# Designing a minibinder for restriction endonuclease subunit S

The target is restriction endonuclease subunit S from Escherichia coli.

Target sequence: VKRLKLGELCVIGDGLHGTPEYDANGDYFFINGNNLGYQKISFNDNTKKVNDSMFKKHGIHFDPINTVFLSINGTIGNVSFYNNEKIVLGKSVAYFKIKSPELHTRYLFYFLQTNYAKQYFENQKTGSTIKNLGLKSLRAFEVPIPSY

Starting minibinder: GFTDRSERRIRRFVFRGARNFQEALDLAIALFKAEMDDVPASGSERVARFFLRLAREIARRARRDGTFSRRLARRVRRFRRGIRRAARRARRAQ

A model of the two together, with the target as the first chain:
């Protein structure tokens, strides 16, 4: 059984460090880890918006076929698919852009929600008051990969 | 599609890829959900039947190994109930 590091299988990063200029009339939602809901990104009345200029400056292009999001600051472990939402990510959201045919998006999505993954996150998180899961730890995470 | 080859590959992966039976169950759960998302509604009963058998096999092997804890038993039961619910949802969606 093959075990591979997620950093070898995915491009892994996080969102904007800092607070963008909000625009209530903007077309894009500014997303933090608490917006990662059950299977998909969720929005509410408190979710801030940003305009096209902020997306051009700080936005990241994603493809639903290869993208999974994970909360990594404060609330750690919420996982969502990407479904072409208009978003700009904050630093509390990590993205996985899968670049290897060996890893299937749906397997990664459900694997990150297993006790196996949660135990890894618990062992790797840092901080005392507000917990954080570092990108280096995500890149180093060795995951068993099913053969297809 | 979901074939005899798929079943053999998944069984091998779950039992050889896991370091213990709690982890084997974790892998089985992740694969079940991924396969159910991918299979057309007409194939959902075959996937569900296979994973029900796999859950029973995990429990059987854990008993033989002496590691069938109360926690693992609860998790296996919960997984099996979840499989049945997912299969019913897939049938209704047909």
């Amino acid at each position: 059984v093959k075990r591979l590091k997620l950093g070898e299988l995915c491009v892994i990063g996080d969102g904007l460090h800092g607070t963008p200029e909000y625009d209530a009339n903007g077309d894009y939602f500014f997303i933090n880890g608490n917006n990662l809901g059950y299977q998909k990104i969720s929005f509410n009345d408190n979710t801030k918006k940003v305009n096209d200029s902020m997306f051009k400056k700080h936005g990241i292009h994603f493809d639903p076929i290869n993208t999974v999001f994970l909360s990594i600051n404060g609330t750690i472990g919420n996982v969502s698919f990407y479904n072409n939402e208009k978003i700009v990510l904050g630093k509390s959201v990590a993205y996985f852009k899968i670049k290897s045919p060996e890893l299937h998006t749906r397997y990664l999505f459900y694997f990150l929600q297993t006790n196996y993954a949660k135990q890894y996150f618990e062992n790797q998180k840092t901080g005392s008051t507000i917990k954080n899961l570092g990108l280096k730890s995500l890149r180093a995470f060795e995951v068993p990969i099913p053969s297809y | 599609g979901f074939t005899d080859r798929s079943e053999r590959r998944i069984r091998r992966f779950v039992f050889r890829g896991a370091r213990n039976f709690q982890e084997a169950l974790d892998l089985a759960i992740a694969l079940f959900k991924a396969e159910m998302d991918d299979v057309p509604a007409s194939g959902s009963e075959r996937v569900a039947r296979f994973f029900l058998r796999l859950a029973r096999e995990i429990a059987r092997r854990a008993r033989r190994d002496g590691t069938f804890s109360r926690r693992l038993a609860r998790r296996v039961r919960r997984f099996r109930r979840g499989i049945r619910r997912a299969a019913r949802r897939a049938r209704r969606a047909q």

Every structure and outcome here is a computational prediction, and none comes from an assay.

## The first helix and its adjoining loop

What happens when the binder's phenylalanine 13 goes to lysine and alanine 34 to glutamine?

Result: The variant underperforms its parent, the starting design, by a wide margin in silico, with no reliable pose. Phe13 normally rests against the target's Val1, Pro144, Ile145 and Pro146, and Ala34 against its Arg106. A charge probably suits that first, nonpolar patch poorly, though either change could be responsible.

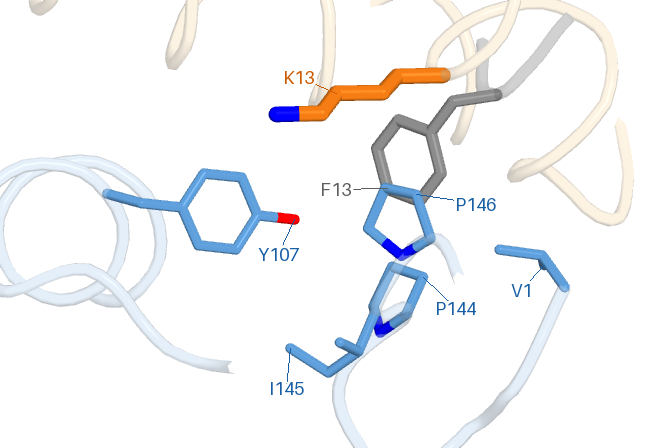
Phenylalanine 13 to lysine near the target's Val1 and Pro144 to Pro146, with old side chains gray, new ones orange and target residues blue. Throughout, dashed lines are the polar contacts of just the one model drawn; only those that persist from model to model count as bonds in the text.

How about arginine 9 to serine with arginine 19 to aspartate?

Result: The modelled interface deteriorates. Asp19 replaces a like-charge encounter with the target's Arg3 with a salt bridge, which looks favorable. Ser9 still grazes the target's Ser147 but no longer reaches Tyr148. These contacts don't readily explain the decline.

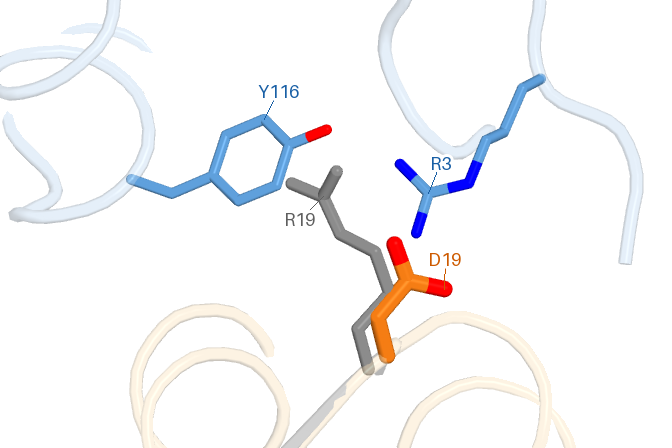
Arginine 19 to aspartate, with the target's Arg3 and Tyr116.

What do phenylalanine 13 to leucine and lysine 33 to asparagine do?

Result: The variant roughly matches the parent in silico, and the parent stays. Leu13 holds the target's Pro144, Ile145 and Pro146 but loses Val1, while Asn33 lies against the target's Tyr110 as lysine did. Elsewhere, binder Arg19 gains contact with Arg3 and a salt bridge to Glu142, and binder Leu31 loses Pro146. Another sizeable hydrophobic residue seems acceptable at 13.

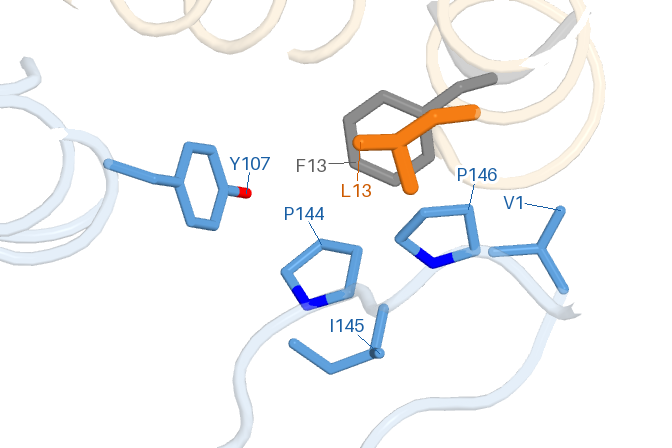
Phenylalanine 13 to leucine beside the target's Val1 and Pro144 to Pro146.

## Where both helices meet the target

What if phenylalanine 13 goes to valine, leucine 27 to tyrosine and alanine 34 to tryptophan?

Result: The modelled interface deteriorates sharply, leaving no dependable placement. In the parent, Leu27 nestles against the target's Phe111 and Pro144. Tyrosine may bury a hydroxyl there, valine may underfill the Phe13 site, and tryptophan may crowd the target's Arg106, but these effects can't be separated.

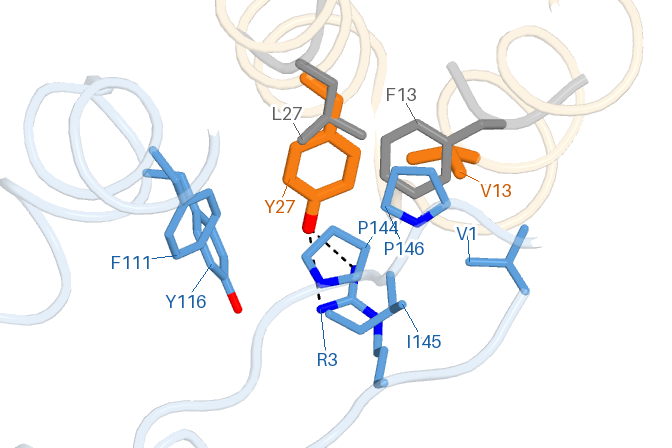
Phenylalanine 13 to valine and leucine 27 to tyrosine, near the target's Val1, Phe111 and Pro144.

How does the binder take glycine 17 to alanine, alanine 30 to leucine and leucine 31 to phenylalanine?

Result: It underperforms badly in silico, and its pose is uncertain. The parent's Gly17 makes a backbone hydrogen bond to the target's Arg3. Ala30 meets the target's Tyr107 and Tyr110, and Leu31 meets Tyr107 and Pro146. All three side chains grow, so crowding somewhere is plausible.

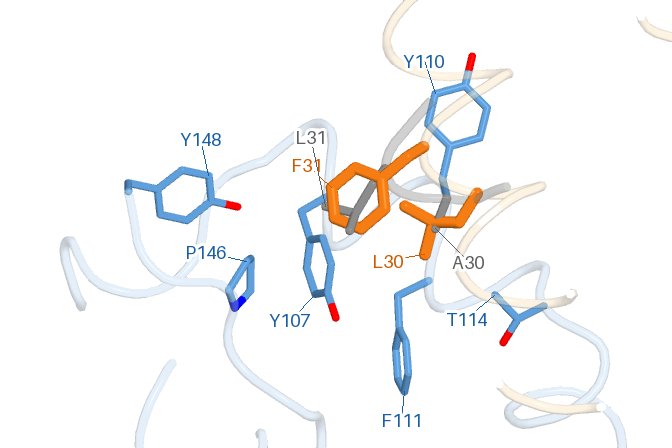
Alanine 30 to leucine and leucine 31 to phenylalanine, near the target's Tyr107, Tyr110 and Pro146.

What follows from glycine 17 to glutamate with arginine 75 to asparagine?

Result: The variant underperforms in silico. Glu17 keeps the backbone bond to the target's Arg3, adds contact with Val1 and hydrogen-bonds to the Lys2 backbone. Binder Arg19 also reaches Arg3, while position 75 loses a faint touch on the target's Asn115. Burying part of a carboxylate could be costly, but the contacts leave the cause open.

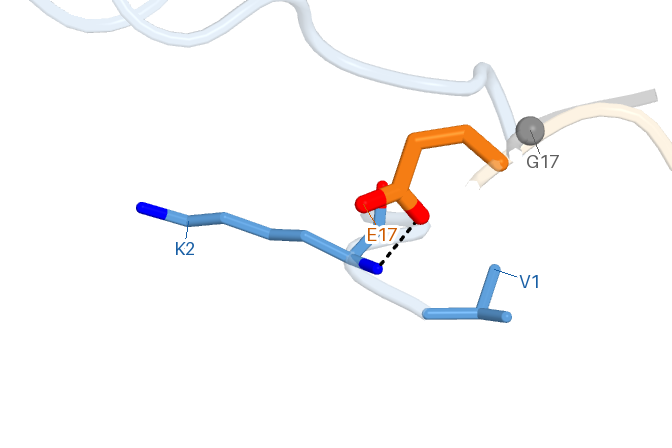
Glycine 17 to glutamate beside the target's Val1 and Lys2.

And phenylalanine 13 to leucine with aspartate 26 to serine?

Result: The modelled interface deteriorates severely, with no trustworthy pose. Leu13 was tolerated earlier, so suspicion falls on position 26. Asp26 sits against the target's Thr114, Asn115 and Tyr116 and hydrogen-bonds to the Tyr116 backbone, which the shorter serine may not reach.

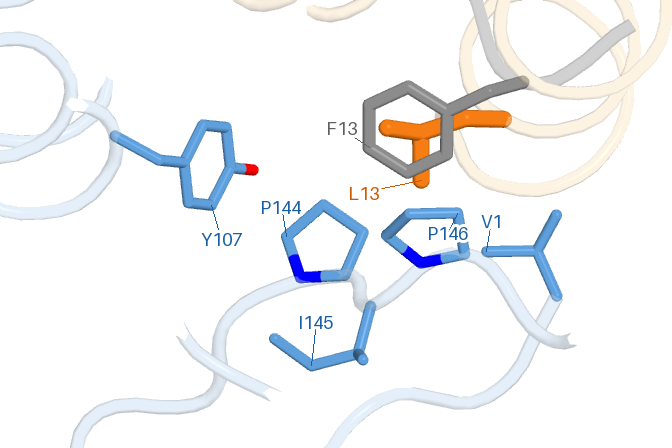
Phenylalanine 13 to leucine, with the target's Val1, Tyr107 and Pro144 to Pro146.

What comes of glycine 17 to alanine with lysine 33 to glycine?

Result: This variant far outperforms the parent in silico and replaces it. Ala17 retains the backbone bond to the target's Arg3 and adds a methyl group against Val1. Gly33 only skims the target's Tyr110, where lysine made fuller contact, and binder Ala30 now reaches Phe111. Alanine may help by filling a small gap and steadying the helix, though it isn't tested alone.

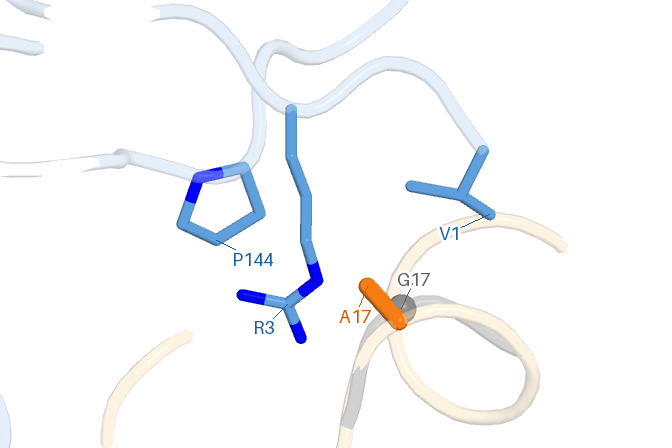
Glycine 17 to alanine near the target's Val1, Arg3 and Pro144.

## Around the target's Arg106 and aromatic residues

What is the effect of aspartate 38 to glutamate with alanine 86 to arginine?

Result: The modelled interface improves, and both changes carry forward. Position 38 trades its salt bridge with the target's Arg106 for a light touch, while binder Asp37 forms a bridge to that arginine, as it did at the start. Arg86 brushes the target's Tyr110, which alanine did not, and binder Arg19 gains a hydrogen bond to Tyr116. No single contact clearly explains the gain.

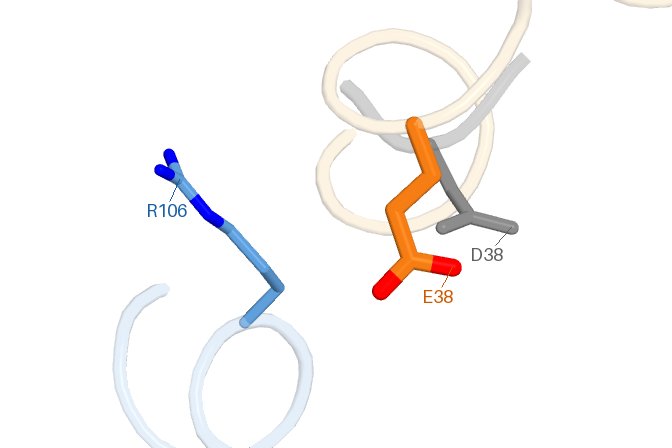
Aspartate 38 to glutamate beside the target's Arg106.

What happens on returning alanine 17 to glycine and glycine 33 to lysine?

Result: In silico, the variant underperforms heavily. Lys33 regains the target's Tyr110 and binder Arg19 meets Arg3, but Gly17 loses Val1, keeping only its backbone bond. Binder Ala30 also loses Phe111, and Asp26 loses a hydrogen bond to the target's Asn115 backbone. This supports the earlier pair without separating its members.

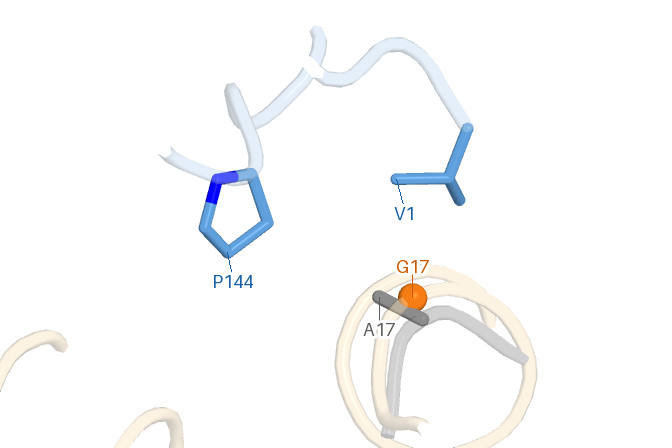
Alanine 17 to glycine near the target's Val1 and Pro144.

How do phenylalanine 13 to aspartate and alanine 30 to phenylalanine fare?

Result: The modelled interface deteriorates drastically, and no convincing pose emerges. Aspartate brings charge to Phe13's hydrophobic site, while a ring must fit where Ala30 tucks against the target's Tyr107, Tyr110 and Phe111. Either could be disruptive.

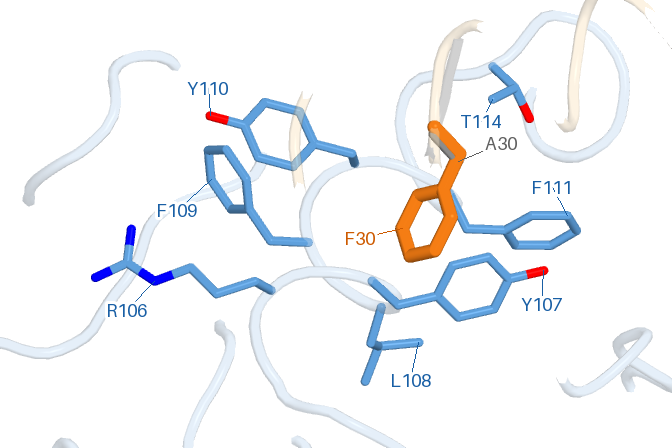
Alanine 30 to phenylalanine, overlaid on the parent's pose, near the target's Tyr107, Tyr110 and Phe111.

What about glutamate 23 to glutamine with leucine 27 to phenylalanine?

Result: The variant outperforms the parent in silico and takes its place. Gln23 gives up the salt bridge to the target's Arg3 but stays against Tyr116. Phe27 keeps the target's Phe111 and Pro144 and adds Tyr116, and binder Ala17 reaches Pro144. Fuller aromatic packing may outweigh both the lost bridge and the lost hydrogen bonds from binder Arg19 to Tyr116 and Asp26 to Asn115.

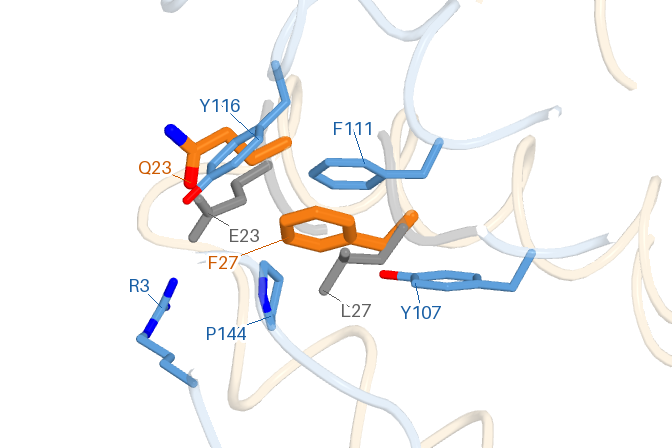
Leucine 27 to phenylalanine and glutamate 23 to glutamine, with the target's Arg3, Phe111, Tyr116 and Pro144.

## The rim and the target's C-terminal tail

What do serine 6 to methionine and alanine 41 to proline bring?

Result: The modelled interface deteriorates. Neither position touches the target consistently before or after, so contacts offer no explanation. Proline might disturb the binder's third helix.

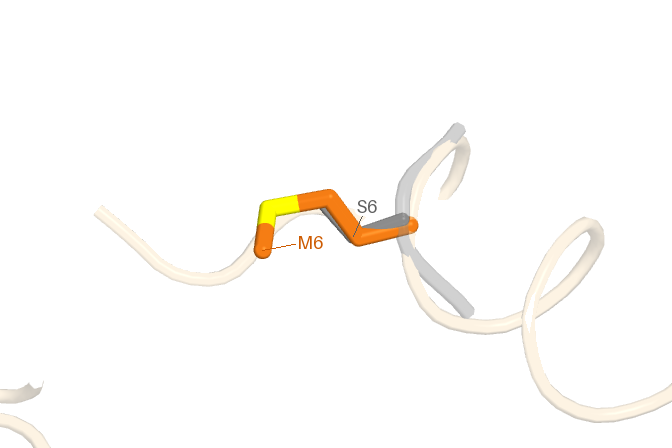
Serine 6 to methionine, with no target residue close enough to draw.

What if arginine 9 and aspartate 26 both go to asparagine?

Result: The variant underperforms greatly in silico and adopts a different pose. Asn9 leaves the target's Ser147 and Tyr148 to hydrogen-bond with the Gln113 backbone. Asn26 moves from the target's Thr114, Asn115 and Tyr116 to Ser147, bonding to its backbone. As with serine at 26, this suggests aspartate helps position the binder, though neither replacement occurs alone.

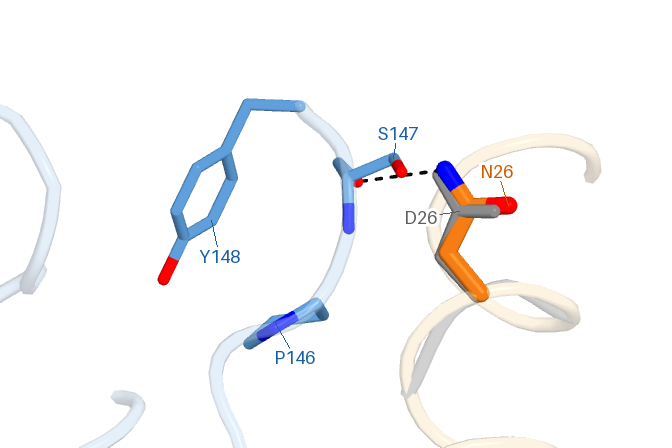
Aspartate 26 to asparagine, with the parent overlaid on the variant's pose, near the target's Pro146, Ser147 and Tyr148.

How does the binder respond to serine 6 to methionine, glycine 33 to lysine and glutamate 35 to valine?

Result: The modelled interface improves, and all three changes are kept. Positions 6 and 35, previously without stable contacts, now both lie against the target's Tyr148, as does binder Ile10. Lys33 regains Tyr110, while binder Arg9 settles on Ser147 and Arg16 on Val1. Met6 made no such contact earlier, so it may need Val35 to help enclose the tyrosine. Lysine's successful return also points to Ala17 as the likelier source of the earlier large gain.

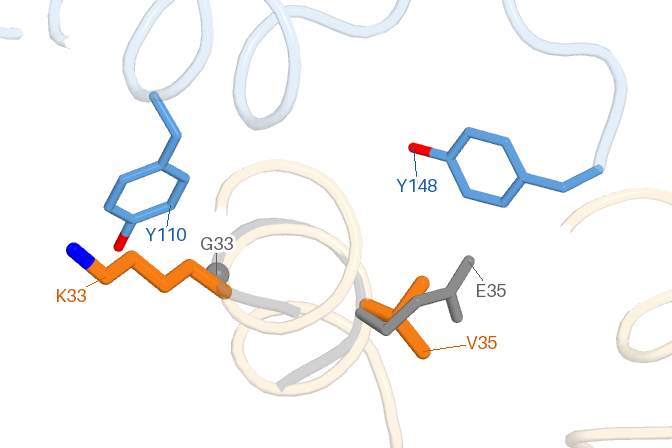
Glycine 33 to lysine and glutamate 35 to valine, with the target's Tyr110 and Tyr148.

## What the target wants from a binder

That last variant is the best overall, far outperforming the starting design in silico with a confidently modelled interface.

Final sequence: GFTDRMERRIRRFVFRAARNFQQALDFAIALFKAVMDEVPASGSERVARFFLRLAREIARRARRDGTFSRRLARRVRRFRRGIRRRARRARRAQ

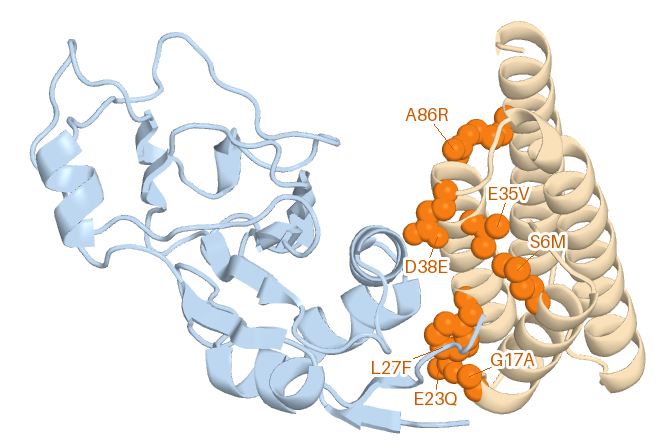
The final complex, with the target pale blue, the binder pale orange and side chains that differ from the start shown as orange spheres.

The predictions favor a hydrophobic center: binder Phe13, or perhaps leucine, on the target's Pro144 to Pro146, Phe27 against Phe111 and Tyr116, and Leu31 against Tyr107. They favor small alanines at 17, beside the target's Val1 and Arg3, and at 30, against its Tyr107 and Tyr110. At the rim, nonpolar binder residues 6, 10 and 35 gather around the target's Tyr148.

The favored polar anchors are binder Asp26 at the target's Tyr116 backbone and Asp37 at its Arg106 and Tyr110. Position 33 appears permissive, and a salt bridge to the target's Arg3 seems dispensable.

Although the evidence comes from combined changes, the predictions argue against charge at binder position 13, glycine or glutamate at 17, replacing Asp26, and bulkier side chains at 30 or 34.